Biochemist: The target is a polymerase nucleotidyl transferase domain-containing protein from Pseudomonas: MANTDLDSLFSQHYSNAKTMEFPAFIGNKATCNPINSAPYLTSLSRFFEEPKDPKRSLLCARLKTAIAELAMADIGVEIILIGGSFLDSTVIPGDLDCVLFYSLSAETSTLDFQQWQYQMKKQDLDARLIPMDSNPLIMWKAALFFAVLYTQRKNAEGVPTGLILIDCKR

The starting nanobody, numbered sequentially along its chain, is: QVQLVESGGGLVQPGGSLRLSCAASGFTFDNYLDIWVRQAPGKGPEWIAYIDSGGNTDRDDSTKGRFTISRDNAKNTLYLQMTSLKPEDTALYYCARTDDDNPQLVYRGPGTQVTVSS

Modelled complex:
């Protein structure tokens, strides 16, 4: 698949959105142009290597740890949706709101998903695990639900906060 | 050949101290996120502390003030200093190393047993 041209396009739109604090819509108005709106696409490495304040760096280190723990349990995180106050550089976020879309590399996993989510919440990760290697309508239902939920937040200027979508396979 | 090997575990009385080591070799990347994890019988894995490529550290609140992670880059060795040990700290302790920019590329050691009992 020729993803390189799409990667360059969405990388530039991510860069523009970052300078505007990831609004739901660039220009703060809904348009018929999806390239000017959330979710903004990026790669796992780019998301983590970008400079961050100390609190966001801590939350990112906790997310990296969570991804590594899942990988050790044969749970491959393929896509991450990020929302909430983490995207709003005018505040210090209390937590990181995310949805991790996963596939299994083994037939069984030893992970207790409810206990995992509880431990993540103790680390200020408001994280959800959604399977993507089953019925694709389930993945879409969950993705659309959290997109609506996360964009309910507005920043101090009343601008709706957008979303970041991370491709973990790049 | 990538390798992580833990050492320093053993039997210790409550209130005691241990220093765990994790010797790393064979890694081809140089931006590490290094993690200590423990797993008690019948429980899932529990991260304890990390140290990133810049040397920044954090630890889980459950071990507050008792466990300290450090790394000697010259010896390529990760440490976990444990103090005021309690019976609930009994677990298999292992280190994991991941690429700081790609946390799905993770390696772990076989672990070292820590048993805290009188």
């Amino acid at each position: 698949m020729a993803n390189t041209d799409l990667d360059s396009l969405f990388s530039q739109h991510y860069s523009n959105a970052k300078t505007m604090e990831f609004p739901a819509f660039i220009g703060n108005k809904a348009t018929c142009n999806p390239i000017n709106s959330a979710p903004y696409l990026t790669s796992l490495s780019r998301f983590f290597e970008e400079p961050k304040d100390p609190k966001r760096s801590l939350l990112c280190a906790r997310l990296k740890t969570a991804i590594a723990e899942l990988a050790m349990a044969d749970i491959g995180v393929e896509i991450i949706l990020i929302g909430g106050s983490f995207l709003d550089s005018t505040v210090i976020p209390g937590d990181l709101d995310c949805v991790l879309f996963y596939s299994l590399s083994a037939e069984t996993s030893t992970l207790d998903f409810q206990q995992w989510q509880y431990q993540m919440k103790k680390q200020d990760l408001d994280a959800r695990l959604i399977p993507m290697d089953s019925n694709p309508l389930i993945m879409w239902k969950a993705a659309l639900f959290f997109a609506v939920l996360y964009t309910q937040r507005k920043n101090a200027e009343g601008v709706p906060t957008g979303l970041i979508l991370i491709d973990c396979k790049r | 050949q990538v390798q992580l090997v833990e050492s320093g575990g053993g039997l210790v009385q409550p209130g005691g101290s241990l220093r765990l080591s994790c010797a790393a070799s064979g890694f081809t990347f140089d931006n590490y996120l290094d993690i200590w994890v423990r797993q008690a019988p019948g429980k899932g894995p529990e991260w304890i502390a990390y140290i990133d490529s810049g040397g920044n550290t954090d630890r889980d609140d459950s071990t507050k003030g008792r466990f300290t992670i450090s790394r000697d880059n010259a010896k390529n060795t990760l440490y976990l200093q444990m103090t005021s040990l309690k019976p609930e700290d009994t677990a298999l302790y292992y280190c994991a190393r991941t690429d700081d920019d790609n946390p799905q590329l993770v390696y772990r050691g076989p672990g070292t047993q820590v048993t805290v009992s009188s």

Structural biologist: Every structure and binding outcome here comes from prediction, not measurement.

Biochemist: Is the binder's V106E replacement neutral as far as binding goes?

Structural biologist: No, it's predicted to be detrimental. Val106, in CDR3, rests against the target's Ala68 and Met72. A charge probably suits that nonpolar patch poorly, though the mutant has no reliable pose to inspect.

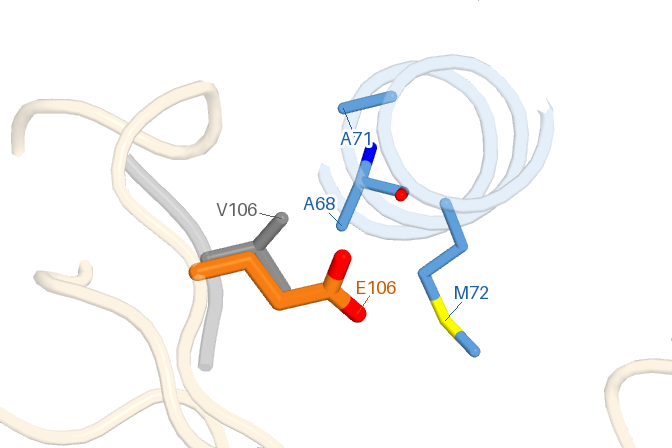
V106E beside target Ala68, Ala71 and Met72, with the old side chain gray, the new one orange and target residues blue. The close-ups each come from a single predicted structure, whose polar contacts are dashed; some don't hold up in repeat predictions, and the text doesn't count them.

Biochemist: Is the P103Y mutant worse at binding than the incumbent, our best design so far?

Structural biologist: Yes, it's predicted to be worse. Pro103 in CDR3 nestles against the target's Leu44, Phe48, Lys64 and Ile67. Proline is compact and restricts the backbone, so tyrosine may crowd the site or reshape the loop, but its placement is uncertain.

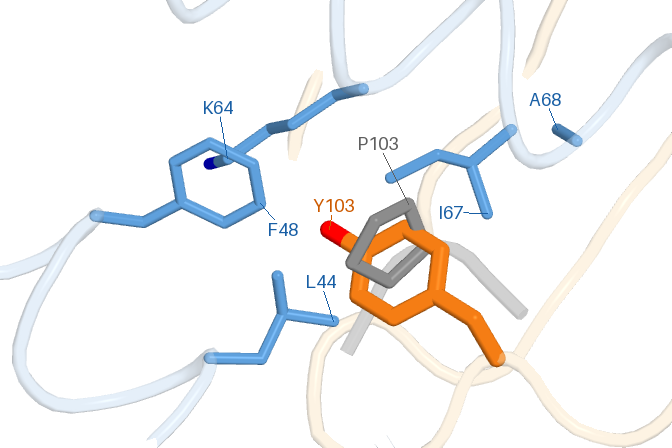
P103Y with target Leu44, Phe48, Lys64, Ile67 and Ala68.

Biochemist: Does V106I tend to improve or spoil binding?

Structural biologist: It tends to spoil it, in the predictions. Isoleucine keeps valine's hydrophobic character and adds just one carbon. Space beside the target's Ala68 and Met72 may be tight, although without a trustworthy pose that remains a guess.

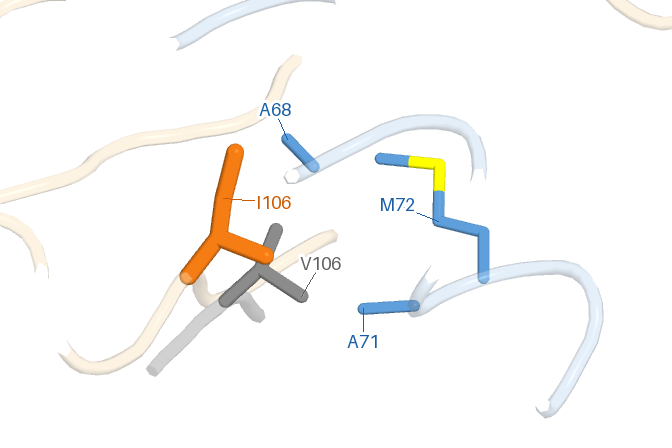
V106I with target Ala68, Ala71 and Met72.

Biochemist: What does P103I do to the strength of the complex?

Structural biologist: It's expected to weaken it, so the starting design stays. Isoleucine can't be placed with confidence, but the result suggests that hydrophobicity alone cannot replace proline's fit against the target's Leu44, Phe48 and Ile67.

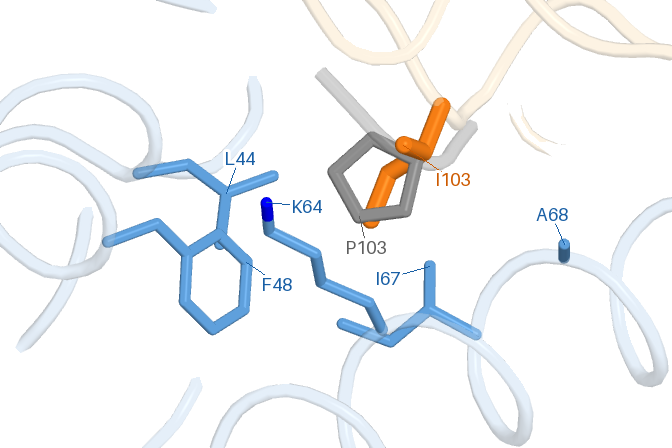
P103I with target Leu44, Phe48, Lys64, Ile67 and Ala68.

Biochemist: Is L33F a neutral change for binding?

Structural biologist: No, it's predicted to be beneficial, and this mutant becomes the incumbent. Leu33 in CDR1 reaches only the target's Lys64, whereas phenylalanine also meets Ala61 and Thr65. The broad, flat ring probably covers more of that helix face.

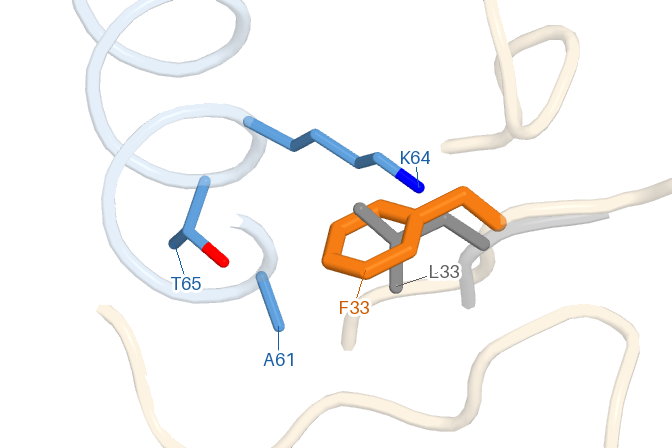
L33F with target Ala61, Lys64 and Thr65.

Biochemist: Does adding L105N make binding worse than the incumbent's?

Structural biologist: No, computed binding is better, and the replacement is kept. Neither leucine nor asparagine at this CDR3 position touches the target consistently, so the contacts don't explain the gain.

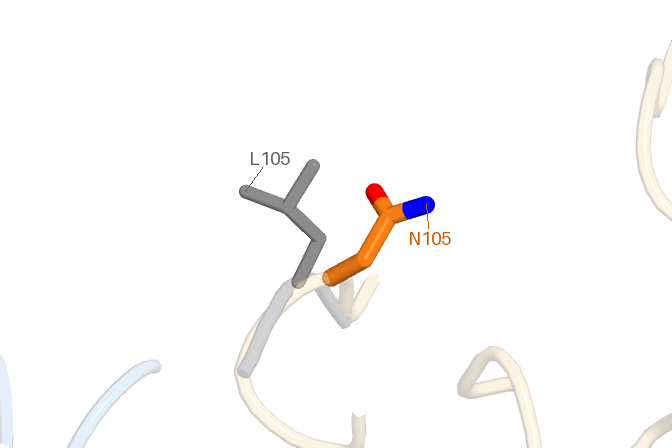
L105N, with no target residue near enough to be drawn.

Biochemist: Tell me whether D100Y tends to improve or spoil binding.

Structural biologist: Here it's predicted to spoil it badly. Asp100 in CDR3 holds the target's Lys64 through a salt bridge and a hydrogen bond from its own backbone. Tyrosine gives up the charge, which may matter in this design, but no dependable pose emerges.

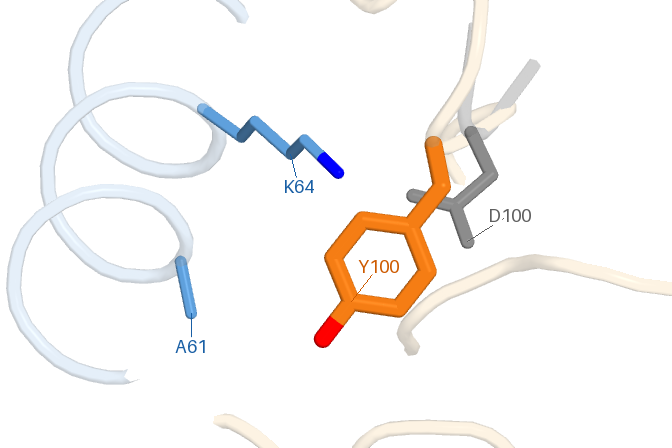
D100Y with target Ala61 and Lys64.

Biochemist: What does D100T do to the strength of the complex?

Structural biologist: It weakens the modelled complex. Threonine has no lasting contact with the target's Lys64 or anything nearby. The binder's Phe33 also loses target Ala61 and Thr65, and its Pro103 loses target Phe48. The gains apparently don't compensate: binder Tyr50 hydrogen-bonds to Lys64, while binder Thr98 and Gln104 meet target Ala68 and Gly76, respectively.

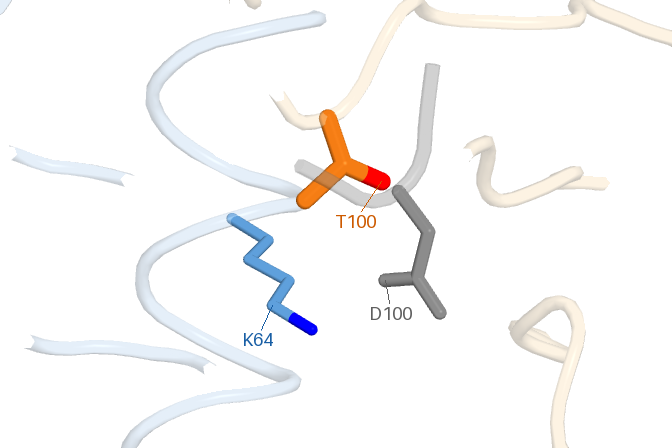
D100T with target Lys64.

Biochemist: Is T98A neutral as far as binding goes?

Structural biologist: No, it's predicted to be highly beneficial, and it joins the incumbent. Both threonine and alanine at this CDR3 position only graze the target's Ala68. However, binder Phe33 trades target Ala61 for Ala68, and binder Tyr94 and Gln104 pick up target Met72 and Gly76, respectively. The smaller side chain may let its neighbours settle closer.

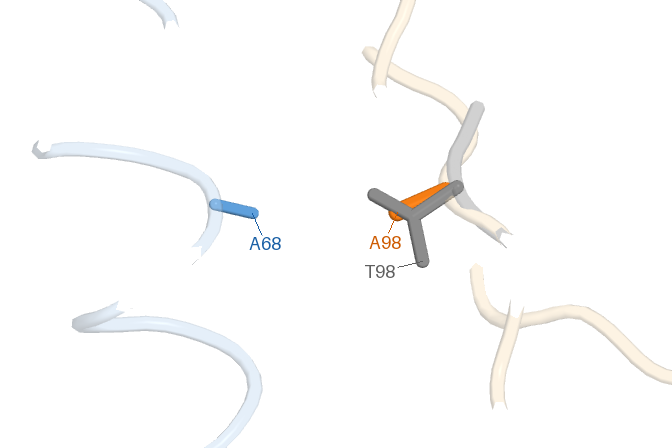
T98A with target Ala68.

Biochemist: Is the F33Y mutant worse at binding than this incumbent?

Structural biologist: Yes, far worse in the predictions. Tyrosine hydrogen-bonds to the target's Thr65 and the backbone of Ala61, but gives up Ala68. The binder's Ile35, Trp47 and Tyr94 also lose target Thr65, Gln123 and Met72, respectively. Accommodating the hydroxyl seems to cost more in packing than the new bonds repay.

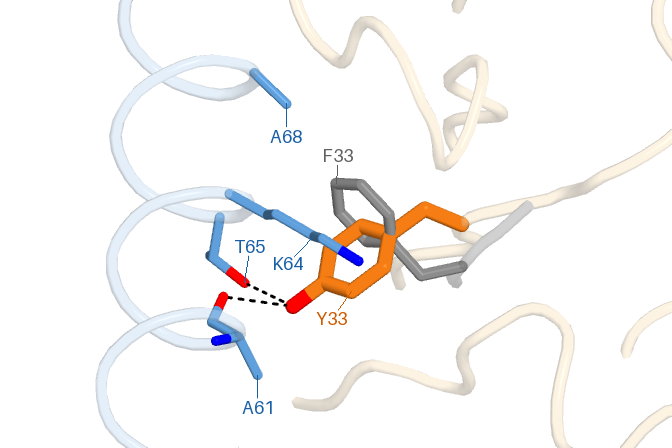
F33Y with target Ala61, Lys64, Thr65 and Ala68.

Biochemist: Does D101N tend to improve binding or spoil it?

Structural biologist: It seems to do neither, as modelled, so the incumbent stays. Asp101 in CDR3 touches the target's Ser45 and lies near the similarly charged Glu49. Asparagine keeps the contact and removes the charge, which suggests that any repulsion costs little.

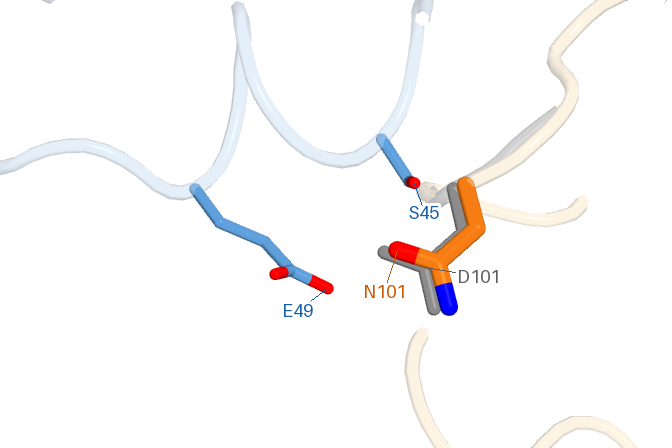
D101N with target Ser45 and Glu49.

Biochemist: What does P103Y do to the strength of the complex in the present incumbent?

Structural biologist: It's predicted to weaken it greatly. Tyrosine meets the same target residues as proline, but binder Gln104 loses its packing against target Ile67 and Val77, and binder Asp101 leaves target Ser45. Although binder Val106 gains target Ala71, the bulky ring probably pushes the loop out of place.

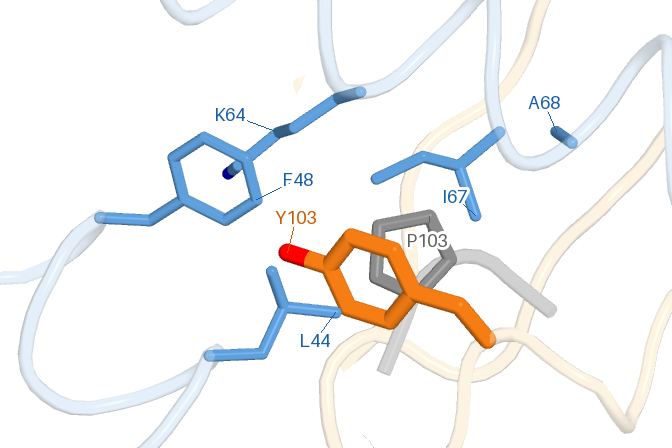
P103Y with target Leu44, Phe48, Lys64, Ile67 and Ala68.

Biochemist: Is D58Y a neutral replacement?

Structural biologist: Yes, about neutral for predicted binding, and it isn't kept. Asp58 in CDR2 touches the target's Leu58 and forms a salt bridge with its Arg62. Tyrosine instead lies against target Ser57, Leu58 and Ala61, while binder Phe33 loses target Thr65. The wider packing may roughly offset the losses.

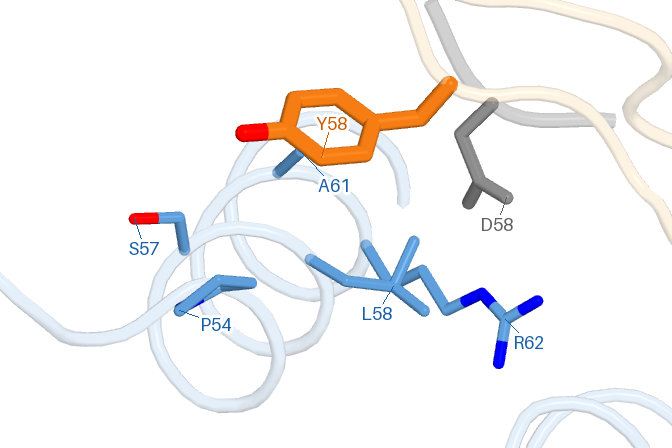
D58Y with target Pro54, Ser57, Leu58, Ala61 and Arg62.

Biochemist: With Ala98 now in the binder, is the D100Y mutant worse than the incumbent?

Structural biologist: No, their predicted binding is comparable, and Asp100 stays. Tyrosine loses the salt bridge but still leans on the target's Lys64, and hydrogen-bonds to it through both backbone and side chain. Only T98A separates this mutant from the earlier D100Y, so alanine seems to make the loop more accommodating.

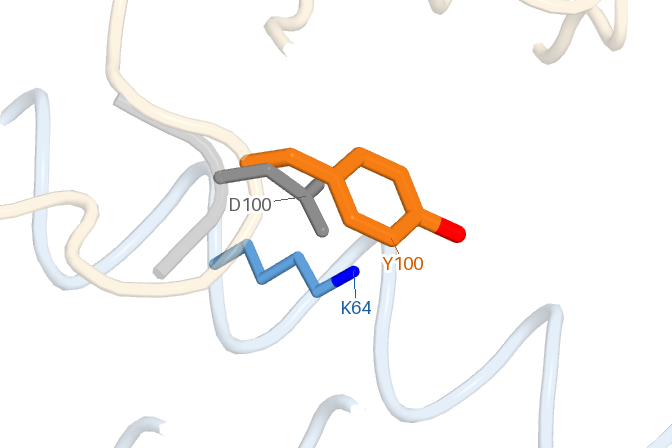
D100Y with target Lys64.

Biochemist: Does going back with F33L tend to improve or spoil binding?

Structural biologist: It's expected to spoil it. Leucine keeps the target's Lys64 but loses Thr65 and Ala68, and binder Tyr94 parts from target Met72. The ring's reach apparently still matters alongside the later replacements.

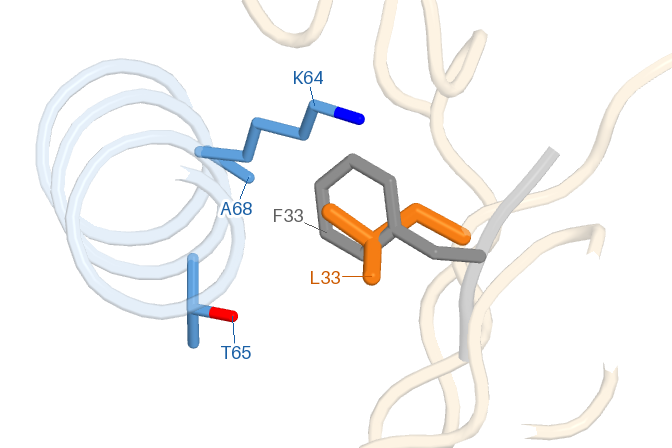
F33L with target Lys64, Thr65 and Ala68.

Biochemist: What does F33W do to the strength of the complex?

Structural biologist: It greatly weakens the predicted complex. Tryptophan keeps the target's Lys64 and hydrogen-bonds to Thr65, but no longer packs against Thr65 or Ala68. Binder Tyr94 and Asp101 lose target Met72 and Ser45, though binder Val106 gains target Ala71. The larger ring probably can't lie where phenylalanine does.

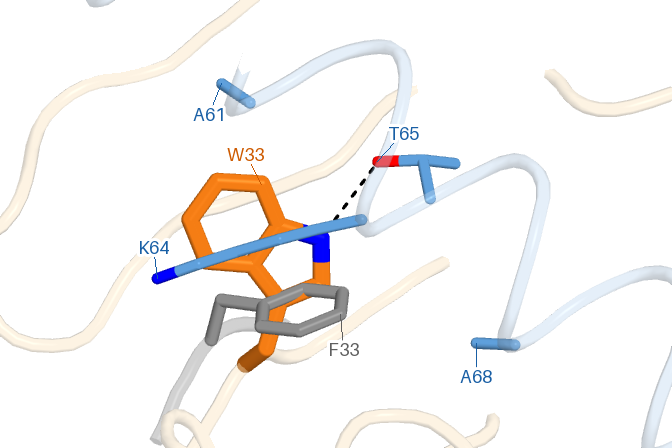
F33W with target Ala61, Lys64, Thr65 and Ala68.

Biochemist: Which design comes out best overall?

Structural biologist: The one carrying L33F, T98A and L105N, which has a confidently modelled interface and is predicted to bind far better than the start: QVQLVESGGGLVQPGGSLRLSCAASGFTFDNYFDIWVRQAPGKGPEWIAYIDSGGNTDRDDSTKGRFTISRDNAKNTLYLQMTSLKPEDTALYYCARADDDNPQNVYRGPGTQVTVSS

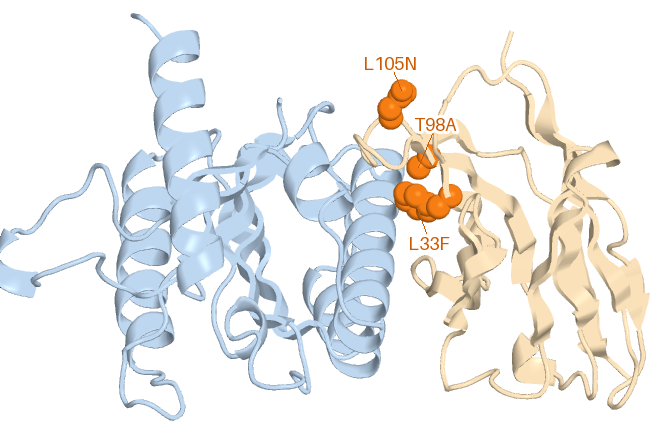
The whole final complex, with the target pale blue, the binder pale orange and side chains that differ from the start as orange spheres.

Biochemist: So what does this target want from a binder?

Structural biologist: The predictions favor closely fitted, mostly nonpolar packing along the target's helical surface from Ala61 to Met72. In the binder, that means phenylalanine at 33, proline at 103, valine at 106 and a small alanine at 98. Asparagine at 105 is favored too, for no evident reason.

The binder's Ile35, Trp47, Tyr50 and Gln104 extend the interface, and its Tyr94, Ala96 and Arg108 gather around target Met72, though no replacement tests them. Binder position 100 seems to need a side chain that engages target Lys64, and aspartate does so in both settings tried. Charge at binder positions 58 and 101 appears dispensable.

The predictions argue against leucine, tyrosine or tryptophan at 33, tyrosine or isoleucine at 103, glutamate or isoleucine at 106, and threonine at 100. They favor preserving the surrounding packing over adding a hydrogen bond that disturbs it.